Scientist: A lysine on one of the target's loops sits among the antibody's heavy and light chains. The target is a GST C-terminal domain-containing protein from Ktedonobacteraceae, possibly just one domain of it.

Its sequence: MIMNRDNPSDPLTAFNAIVDQFLRECCTLGEQYTIEDSLLFANFHAYWKHITADTSYPALLGQFRVALTQRKFHATGGKRPTWHGITLR

The starting Fv: VH: QVQLVQSGAEVKKPGASVKLSCKASGYTFTNVLMHWVRQAPGQSLEWLGWIYFEDGETQYSQKFQDRVTITRDTSARTSYMELSSLRSGDTAVYFCAREKSPAQQGSLAYWGKGTLVTVSS VL: DIQMTQSPDSLAVSLGERATINCKSSQSLSYYFDGTYFLAWYQQKPGQPPKVLIYWTSNRYSGVPDRFSASGSGTDFTLTISSLQAADVAVYYCHQSSPDTDTFGQGTKVEIK

Co-folded model of the target and the binder:
């Protein structure tokens, strides 16, 4: 698709790029790791605020959870999710 | 498009048990909650419990925790709710309802049409 | 053990006028640092299952008309229908989904005056 050249006008592409940066820069991957959703999101939210100069983004938590699910991470624990395969550096 | 198909109406005597089923079609997420909610004729919605399809974890209403059991069969995309020691006050329509995705936790986007359970002597 | 109390129990509003429904919790619903509250609103018409309108306090589901809006924080939450239409005659429920329990409000019946 042409979006890699016209990337600035596609909010979802920008969002996913920031998620990938966060995973690369702030997280450690491995099947033995777990982390609570609230803690992981708190750190992503701080990262988001830093990278975007505190730009408001509706439903940021929900979009982050979908982004993790799309990258094949899974969560257990019902309403208090724990992500598997990831933790913070 | 998710549809929730519920089992048919039941007529039970006091003291019996009932087991209802709810099958999802068009299912795309396992990290979502399936809830069971009932509504007696002319009354408010009453929450019974939920099951998390990813790991089978459940939570039950304190009022019903001694009598309700919620299970799932992931391969069949089906949840079951069993209510024991039935009494006339358990006469209600029993709904299953499901979250849309992890992005809308705590809200129930998909509802079955409900199963009427009638408890009478 | 969170109680959800709606007010009023019933509401008669003229076509085109504003309808306001309040939902109050018996304790604060503050679960995330960013003020996210797992508070939803549903519309239910006779003989039908409920239909979701709002998730997380103020977010409309796709296909829900713009005349529906919602807000709130802490213990006080509001659903507003800015210009009531005949299709909006229904019972409305709030629903909280805390980590420890789920609770529906008792419902608010909205009618044409």
């Amino acid at each position: 698709m042409i979006m890699n050249r016209d990337n600035p006008s596609d909010p979802l592409t920008a969002f996913n790029a920031i998620v990938d940066q966060f995973l690369r820069e702030c997280c450690t991957l491995g099947e033995q790791y777990t982390i609570e959703d609230s803690l992981l999101f708190a750190n992503f939210h701080a990262y988001w605020k830093h990278i975007t100069a505190d730009t408001s983004y509706p439903a940021l938590l929900g979009q982050f959870r979908v982004a993790l699910t799309q990258r094949k991470f899974h969560a257990t624990g019902g309403k208090r999710p724990t992500w598997h395969g990831i933790t913070l550096r | 498009q998710v549809q929730l198909v519920q089992s048919g109406a039941e007529v039970k005597k006091p003291g019996a048990s009932v087991k209802l089923s709810c099958k999802a079609s068009g299912y795309t997420f396992t990290n979502v909650l399936m809830h069971w909610v009932r509504q007696a004729p002319g009354q408010s919605l009453e929450w019974l419990g939920w099951i998390y399809f990813e790991d089978g974890e459940t939570q039950y209403s304190q009022k019903f925790q001694d009598r309700v059991t919620i299970t799932r069969d992931t391969s069949a995309r089906t949840s079951y709710m069993e209510l024991s020691s039935l009494r006339s006050g358990d006469t209600a329509v029993y709904f299953c309802a499901r979250e849309k995705s992890p992005a809308q936790q705590g809200s129930l986007a998909y509802w079955g049409k409900g199963t009427l359970v009638t408890v009478s002597s | 053990d969170i109680q959800m109390t709606q007010s009023p129990d019933s509401l008669a509003v003229s076509l085109g006028e504003r309808a306001t429904i309040n939902c109050k919790s018996s304790q604060s619903l503050s679960y995330y640092f960013d003020g996210t509250y797992f508070l939803a609103w549903y519309q239910q018409k006779p003989g039908q299952p409920p239909k979701v309108l709002i998730y997380w306090t103020s977010n409309r589901y796709s296909g829900v008309p713009d005349r529906f809006s919602a807000s709130g924080s802490g213990t006080d939450f509001t659903l507003t229908i800015s210009s009531l239409q005949a299709a909006d005659v229904a019972v409305y429920y709030c629903h909280q989904s805390s980590p420890d329990t789920d609770t529906f409000g008792q419902g608010t019946k909205v009618e044409i005056k």

Colleague: That is Lys79, which forms a salt bridge with L:Asp102. H: and L: mark the binder's heavy and light chains, each numbered sequentially, and unprefixed residues are the target's. Every structure and outcome here is computed, not measured.

Scientist: Does H:Gln105→Pro, in CDR-H3, help or harm binding?

Colleague: It harms predicted binding. Glutamine hydrogen-bonds to Arg65, whereas proline has no polar side chain and only grazes it. H:Pro102 also slips off Arg65, so the loop probably loses its hold there.

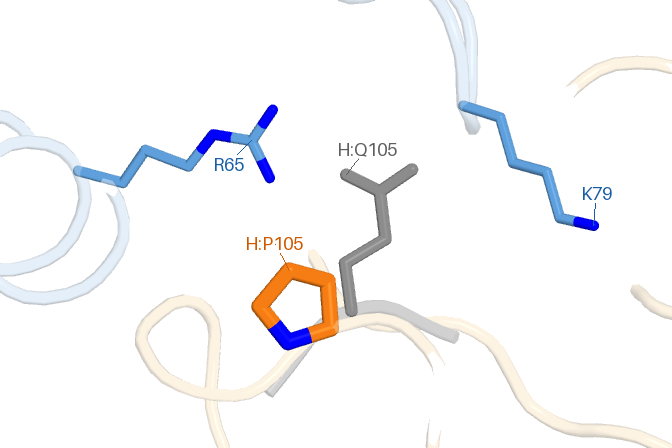
H:Gln105→Pro near Arg65 and Lys79, with the old side chain gray, the new one orange and target residues blue. Dashes in these pictures mark polar contacts in a single prediction; the text goes by what most predictions agree on, which may be fewer bonds.

Scientist: How does H:Trp50→Tyr, in CDR-H2, alter the interaction?

Colleague: The modelled interaction is about the same, and we keep tryptophan. The smaller ring gives up Gly78, and L:Ser97 loses a hydrogen bond to Lys79. Tyrosine still lies against that lysine, which may be enough.

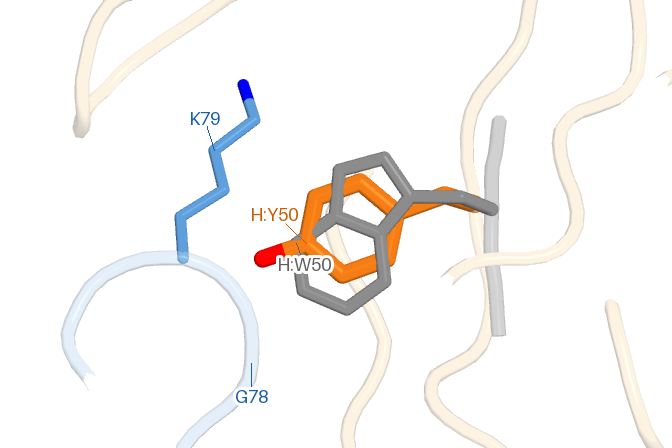
H:Trp50→Tyr beside Gly78 and Lys79.

Scientist: Is H:Ala103→Met likely to make the binder stickier?

Colleague: No, it is predicted to be less sticky. This CDR-H3 alanine rests on helical Gly62. Methionine also reaches Gln63 and Val66, but H:Phe29 leaves Thr69. The extra bulk may nudge the heavy chain out of place.

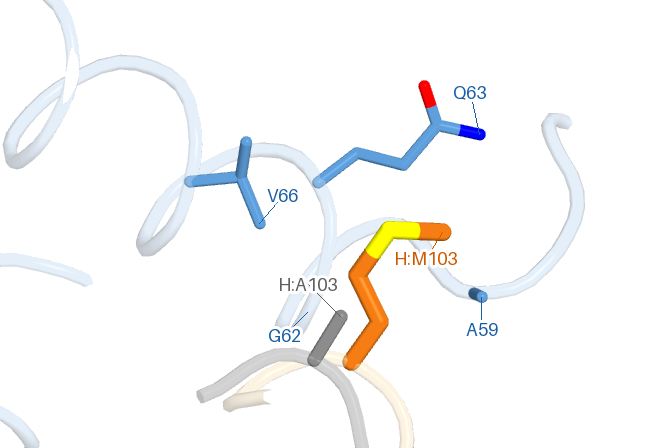
H:Ala103→Met with Ala59, Gly62, Gln63 and Val66.

Scientist: True or false: L:Phe33→Gln, in CDR-L1, changes binding very little.

Colleague: True, as modelled, and phenylalanine stays. Its ring covers Phe41, Ala42 and His45, while glutamine just brushes Ala42. L:Asp34 takes over from L:Tyr32 against Phe41, so perhaps the loop adjusts.

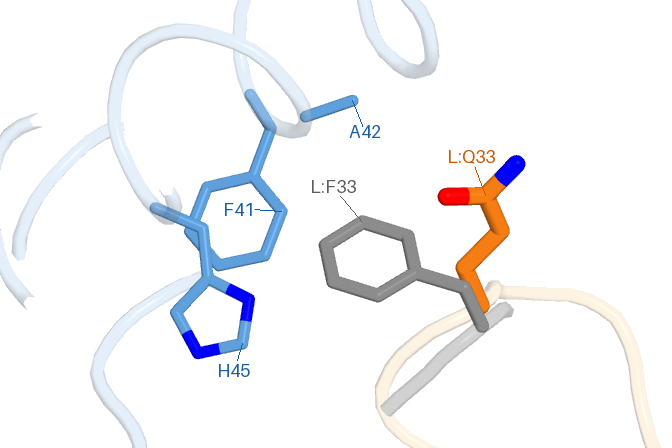
L:Phe33→Gln facing Phe41, Ala42 and His45.

Scientist: What do H:Asn31→Ile, H:Glu54→Asp and H:Glu57→Ala together do to affinity?

Colleague: Predicted affinity decreases. The originals hydrogen-bond to Thr69, touch His74 and touch Gly77, respectively. The variant has no reliable placement, and no single mutation can be blamed.

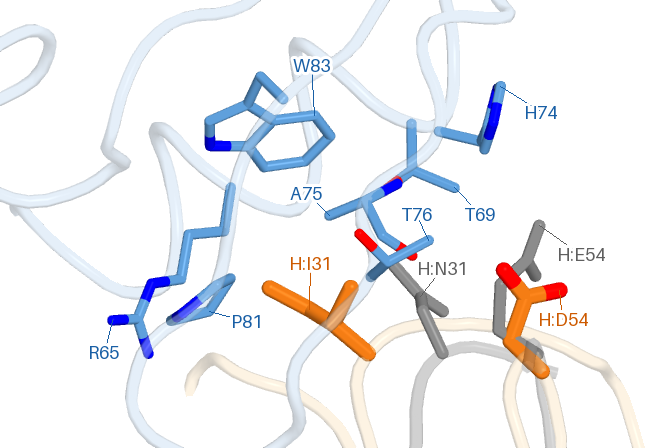
H:Asn31→Ile and H:Glu54→Asp near Thr69, His74, Ala75 and Thr76.

Scientist: Does combining H:Leu33→Val, L:Tyr55→Lys and L:Ser98→Ala help or harm?

Colleague: It harms predicted binding greatly. The leucine leans on Lys79, the serine shares a backbone hydrogen bond with it, and the framework tyrosine has no stable target contact. The variant's pose is too uncertain to trace the cause.

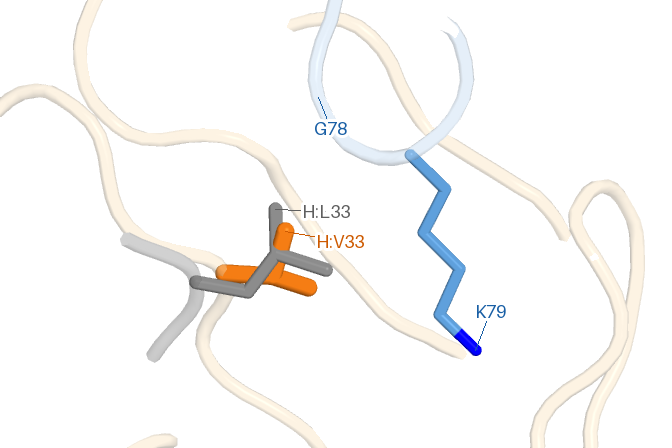
H:Leu33→Val next to Gly78 and Lys79.

Scientist: How does H:Asp55→Val affect the interaction?

Colleague: The computed interaction is sharply diminished, with no dependable pose. This CDR-H2 aspartate touches Thr76 and hydrogen-bonds to the Gly77 backbone. Valine's side chain cannot make that bond, a plausible reason.

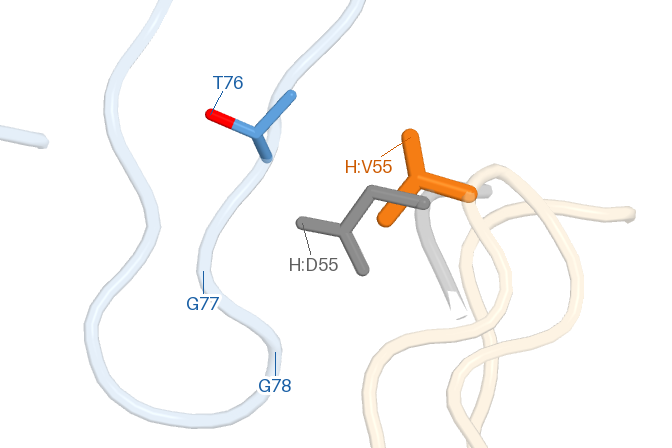
H:Asp55→Val alongside Thr76, Gly77 and Gly78.

Scientist: Would H:Leu33→Tyr, in CDR-H1, make it stickier?

Colleague: No, far less sticky by prediction, and the binder cannot be placed with confidence. Leucine suits the hydrocarbon stem of Lys79, and a large, rigid ring may not fit there.

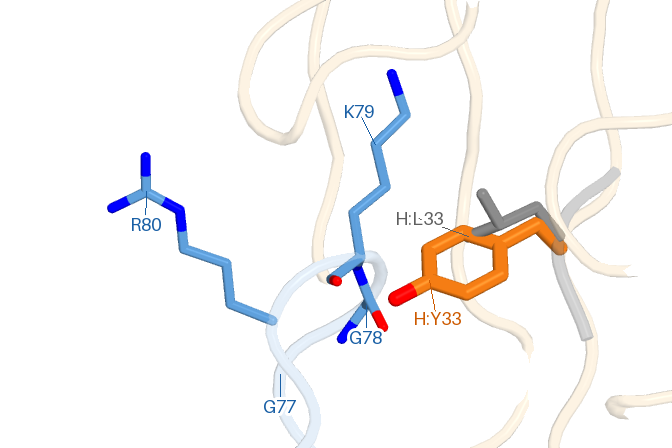
H:Leu33→Tyr laid onto the earlier design's pose, with Gly77, Gly78, Lys79 and Arg80.

Scientist: True or false: H:Asn31→Gly, H:Pro102→Phe and H:Gln105→Pro together make little difference.

Colleague: False; predicted binding improves, and this becomes the working design. Position 102 goes from merely touching Arg65 to adding a backbone hydrogen bond with it and packing against Ala75, Pro81 and Trp83. Glycine drops the bond to Thr69, proline drops glutamine's bond to Arg65, and H:Tyr52 loses its bond to Ala75. Since the proline hurts alone, the phenylalanine may be compensating, but this round doesn't isolate it.

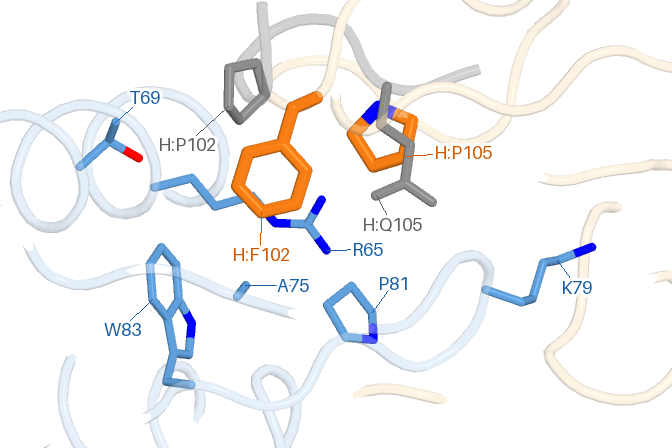
H:Pro102→Phe and H:Gln105→Pro with Arg65, Ala75, Pro81 and Trp83.

Scientist: How does affinity respond to H:Gly31→Asn, H:Lys100→Phe and L:Phe33→Tyr?

Colleague: Computed affinity falls against the working design. Neither heavy-chain position holds a lasting target contact before or after. The light-chain ring goes from skimming Ser38 and Ala42 to resting on Ala42. These contacts don't explain the decline.

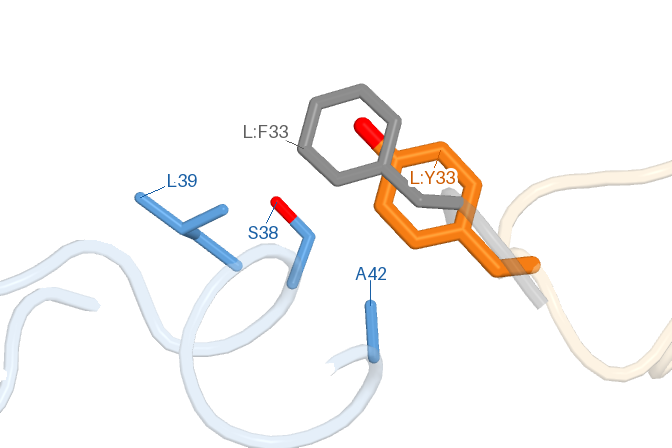
L:Phe33→Tyr near Ser38, Leu39 and Ala42.

Scientist: Does L:Pro99→Trp, in CDR-L3, help or harm?

Colleague: It helps, according to the prediction, and we carry it forward. Proline sits against Arg80, whereas tryptophan makes a backbone hydrogen bond to Lys79. L:Ser97 gains such a bond while L:Ser98 loses one. The benefit may come from freeing the backbone, since proline has no amide hydrogen, more than from the indole.

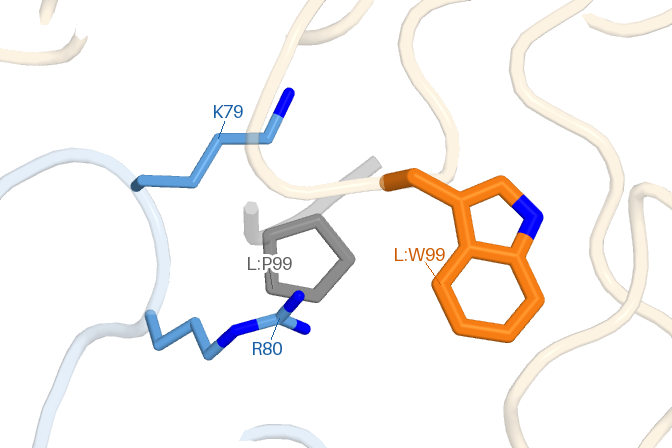
L:Pro99→Trp beside Lys79 and Arg80.

Scientist: What does H:Tyr52→Asn do to the interaction?

Colleague: The modelled interaction weakens. The CDR-H2 ring lies over Gly77 and Gly78, which asparagine scarcely reaches, although H:Glu57 gains a hydrogen bond to the Gly78 backbone. Glycines leave the backbone exposed, and a broad, flat ring probably covers it better.

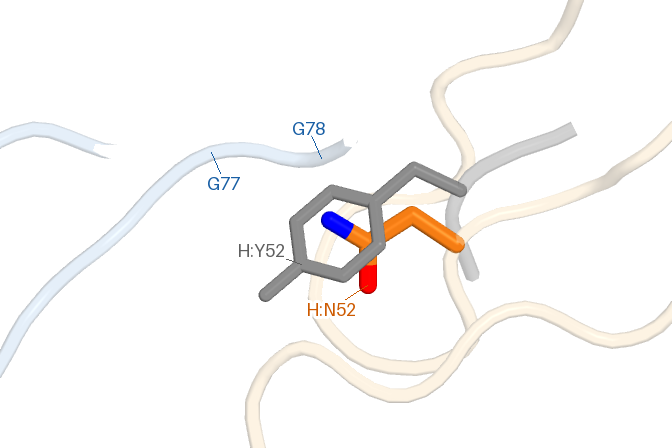
H:Tyr52→Asn over Gly77 and Gly78.

Scientist: Is the binder likely to be stickier with L:Thr36→Phe?

Colleague: Yes, it is expected to be stickier, and the mutation joins the working design. This CDR-L1 threonine hardly meets Phe41 and Leu61, while phenylalanine settles against Tyr57 and Leu61. H:Pro105 also reaches Leu61, and L:Tyr32 gains packing on Asp37 and Phe41. Burying more of this hydrophobic patch apparently outweighs contacts lost by L:Asp34 and L:Trp56.

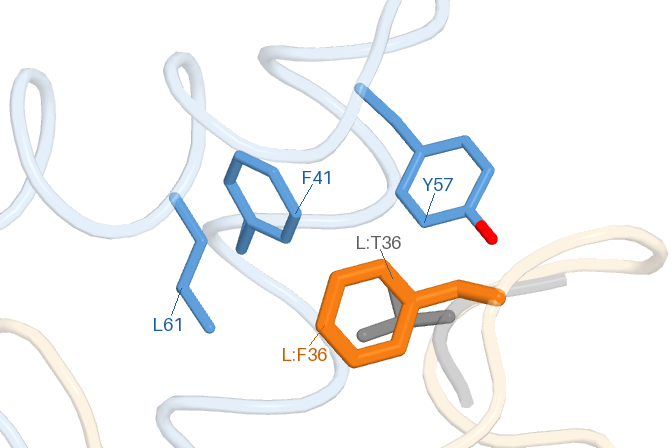
L:Thr36→Phe with Phe41, Tyr57 and Leu61.

Scientist: True or false: next door, L:Gly35→Pro leaves binding much as it is.

Colleague: False; predicted binding deteriorates. Proline presses on Tyr57, which glycine only grazes, but L:Phe33 comes off Phe41 and His45, and L:Tyr32 stops packing against Asp37. The loop may need glycine's flexibility to seat its rings.

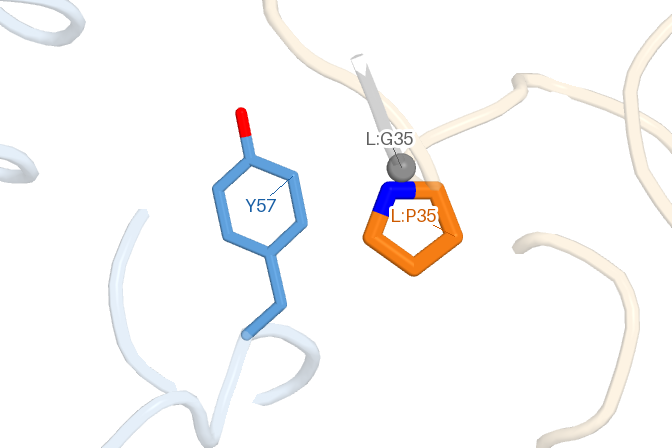
L:Gly35→Pro next to Tyr57.

Scientist: What is the effect of L:Tyr32→Gln on affinity?

Colleague: Predicted affinity drops. This CDR-L1 tyrosine hydrogen-bonds to Asp37 and Arg65 and nestles against Asp37, Ser38, Phe41 and Leu61. Glutamine keeps only Ser38, and L:Phe33 loses His45. The spot seems to need both a ring and a polar tip.

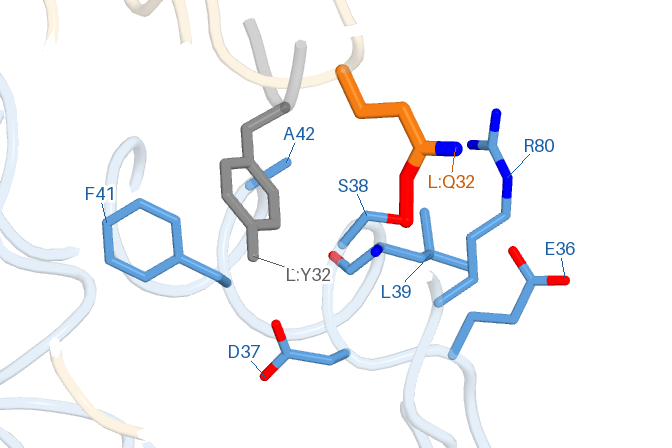
L:Tyr32→Gln among Asp37, Ser38, Phe41 and Arg80.

Scientist: Which design comes out best overall?

Colleague: The one carrying H:Asn31→Gly, H:Pro102→Phe, H:Gln105→Pro, L:Pro99→Trp and L:Thr36→Phe. Its predicted binding is far better than the start's, and its interface is modelled with confidence.

Its sequence: VH: QVQLVQSGAEVKKPGASVKLSCKASGYTFTGVLMHWVRQAPGQSLEWLGWIYFEDGETQYSQKFQDRVTITRDTSARTSYMELSSLRSGDTAVYFCAREKSFAQPGSLAYWGKGTLVTVSS VL: DIQMTQSPDSLAVSLGERATINCKSSQSLSYYFDGFYFLAWYQQKPGQPPKVLIYWTSNRYSGVPDRFSASGSGTDFTLTISSLQAADVAVYYCHQSSWDTDTFGQGTKVEIK

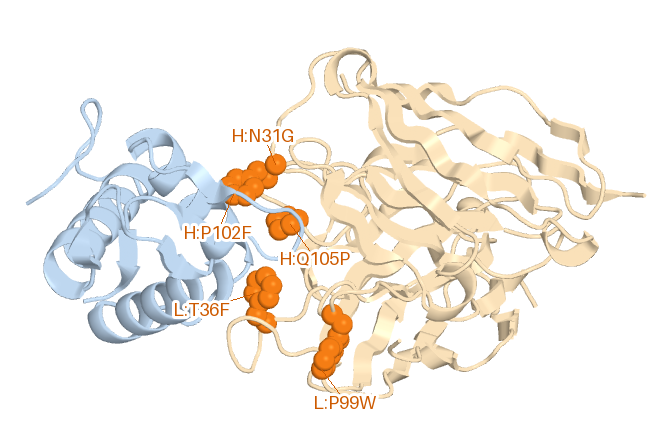
The whole final complex, with the target pale blue, the binder pale orange and side chains that differ from the start as orange spheres.

Scientist: So what does this target want from a binder?

Colleague: The predictions favor aromatic rings on the patch around Phe41, Tyr57 and Leu61, especially L:Phe36 and L:Tyr32, which also bonds to Asp37 and Arg65. H:Phe102 appears to suit the surface formed by Arg65, Ala75 and Trp83.

On the loop from Gly77 to Arg80, they favor a flat ring at H:52, leucine at H:33, an aromatic at H:50 and backbone hydrogen bonds from CDR-L3, where tryptophan beats proline at L:99. L:Asp100 and L:Asp102 pair with Arg80 and Lys79, though neither is varied here.

They argue against bulk at H:33 or H:103, valine in place of H:Asp55, proline at L:35, and giving up a hydrogen bond to Arg65 without a replacement. Extra contacts at one position can still come with poorer predicted binding when other residues lose theirs.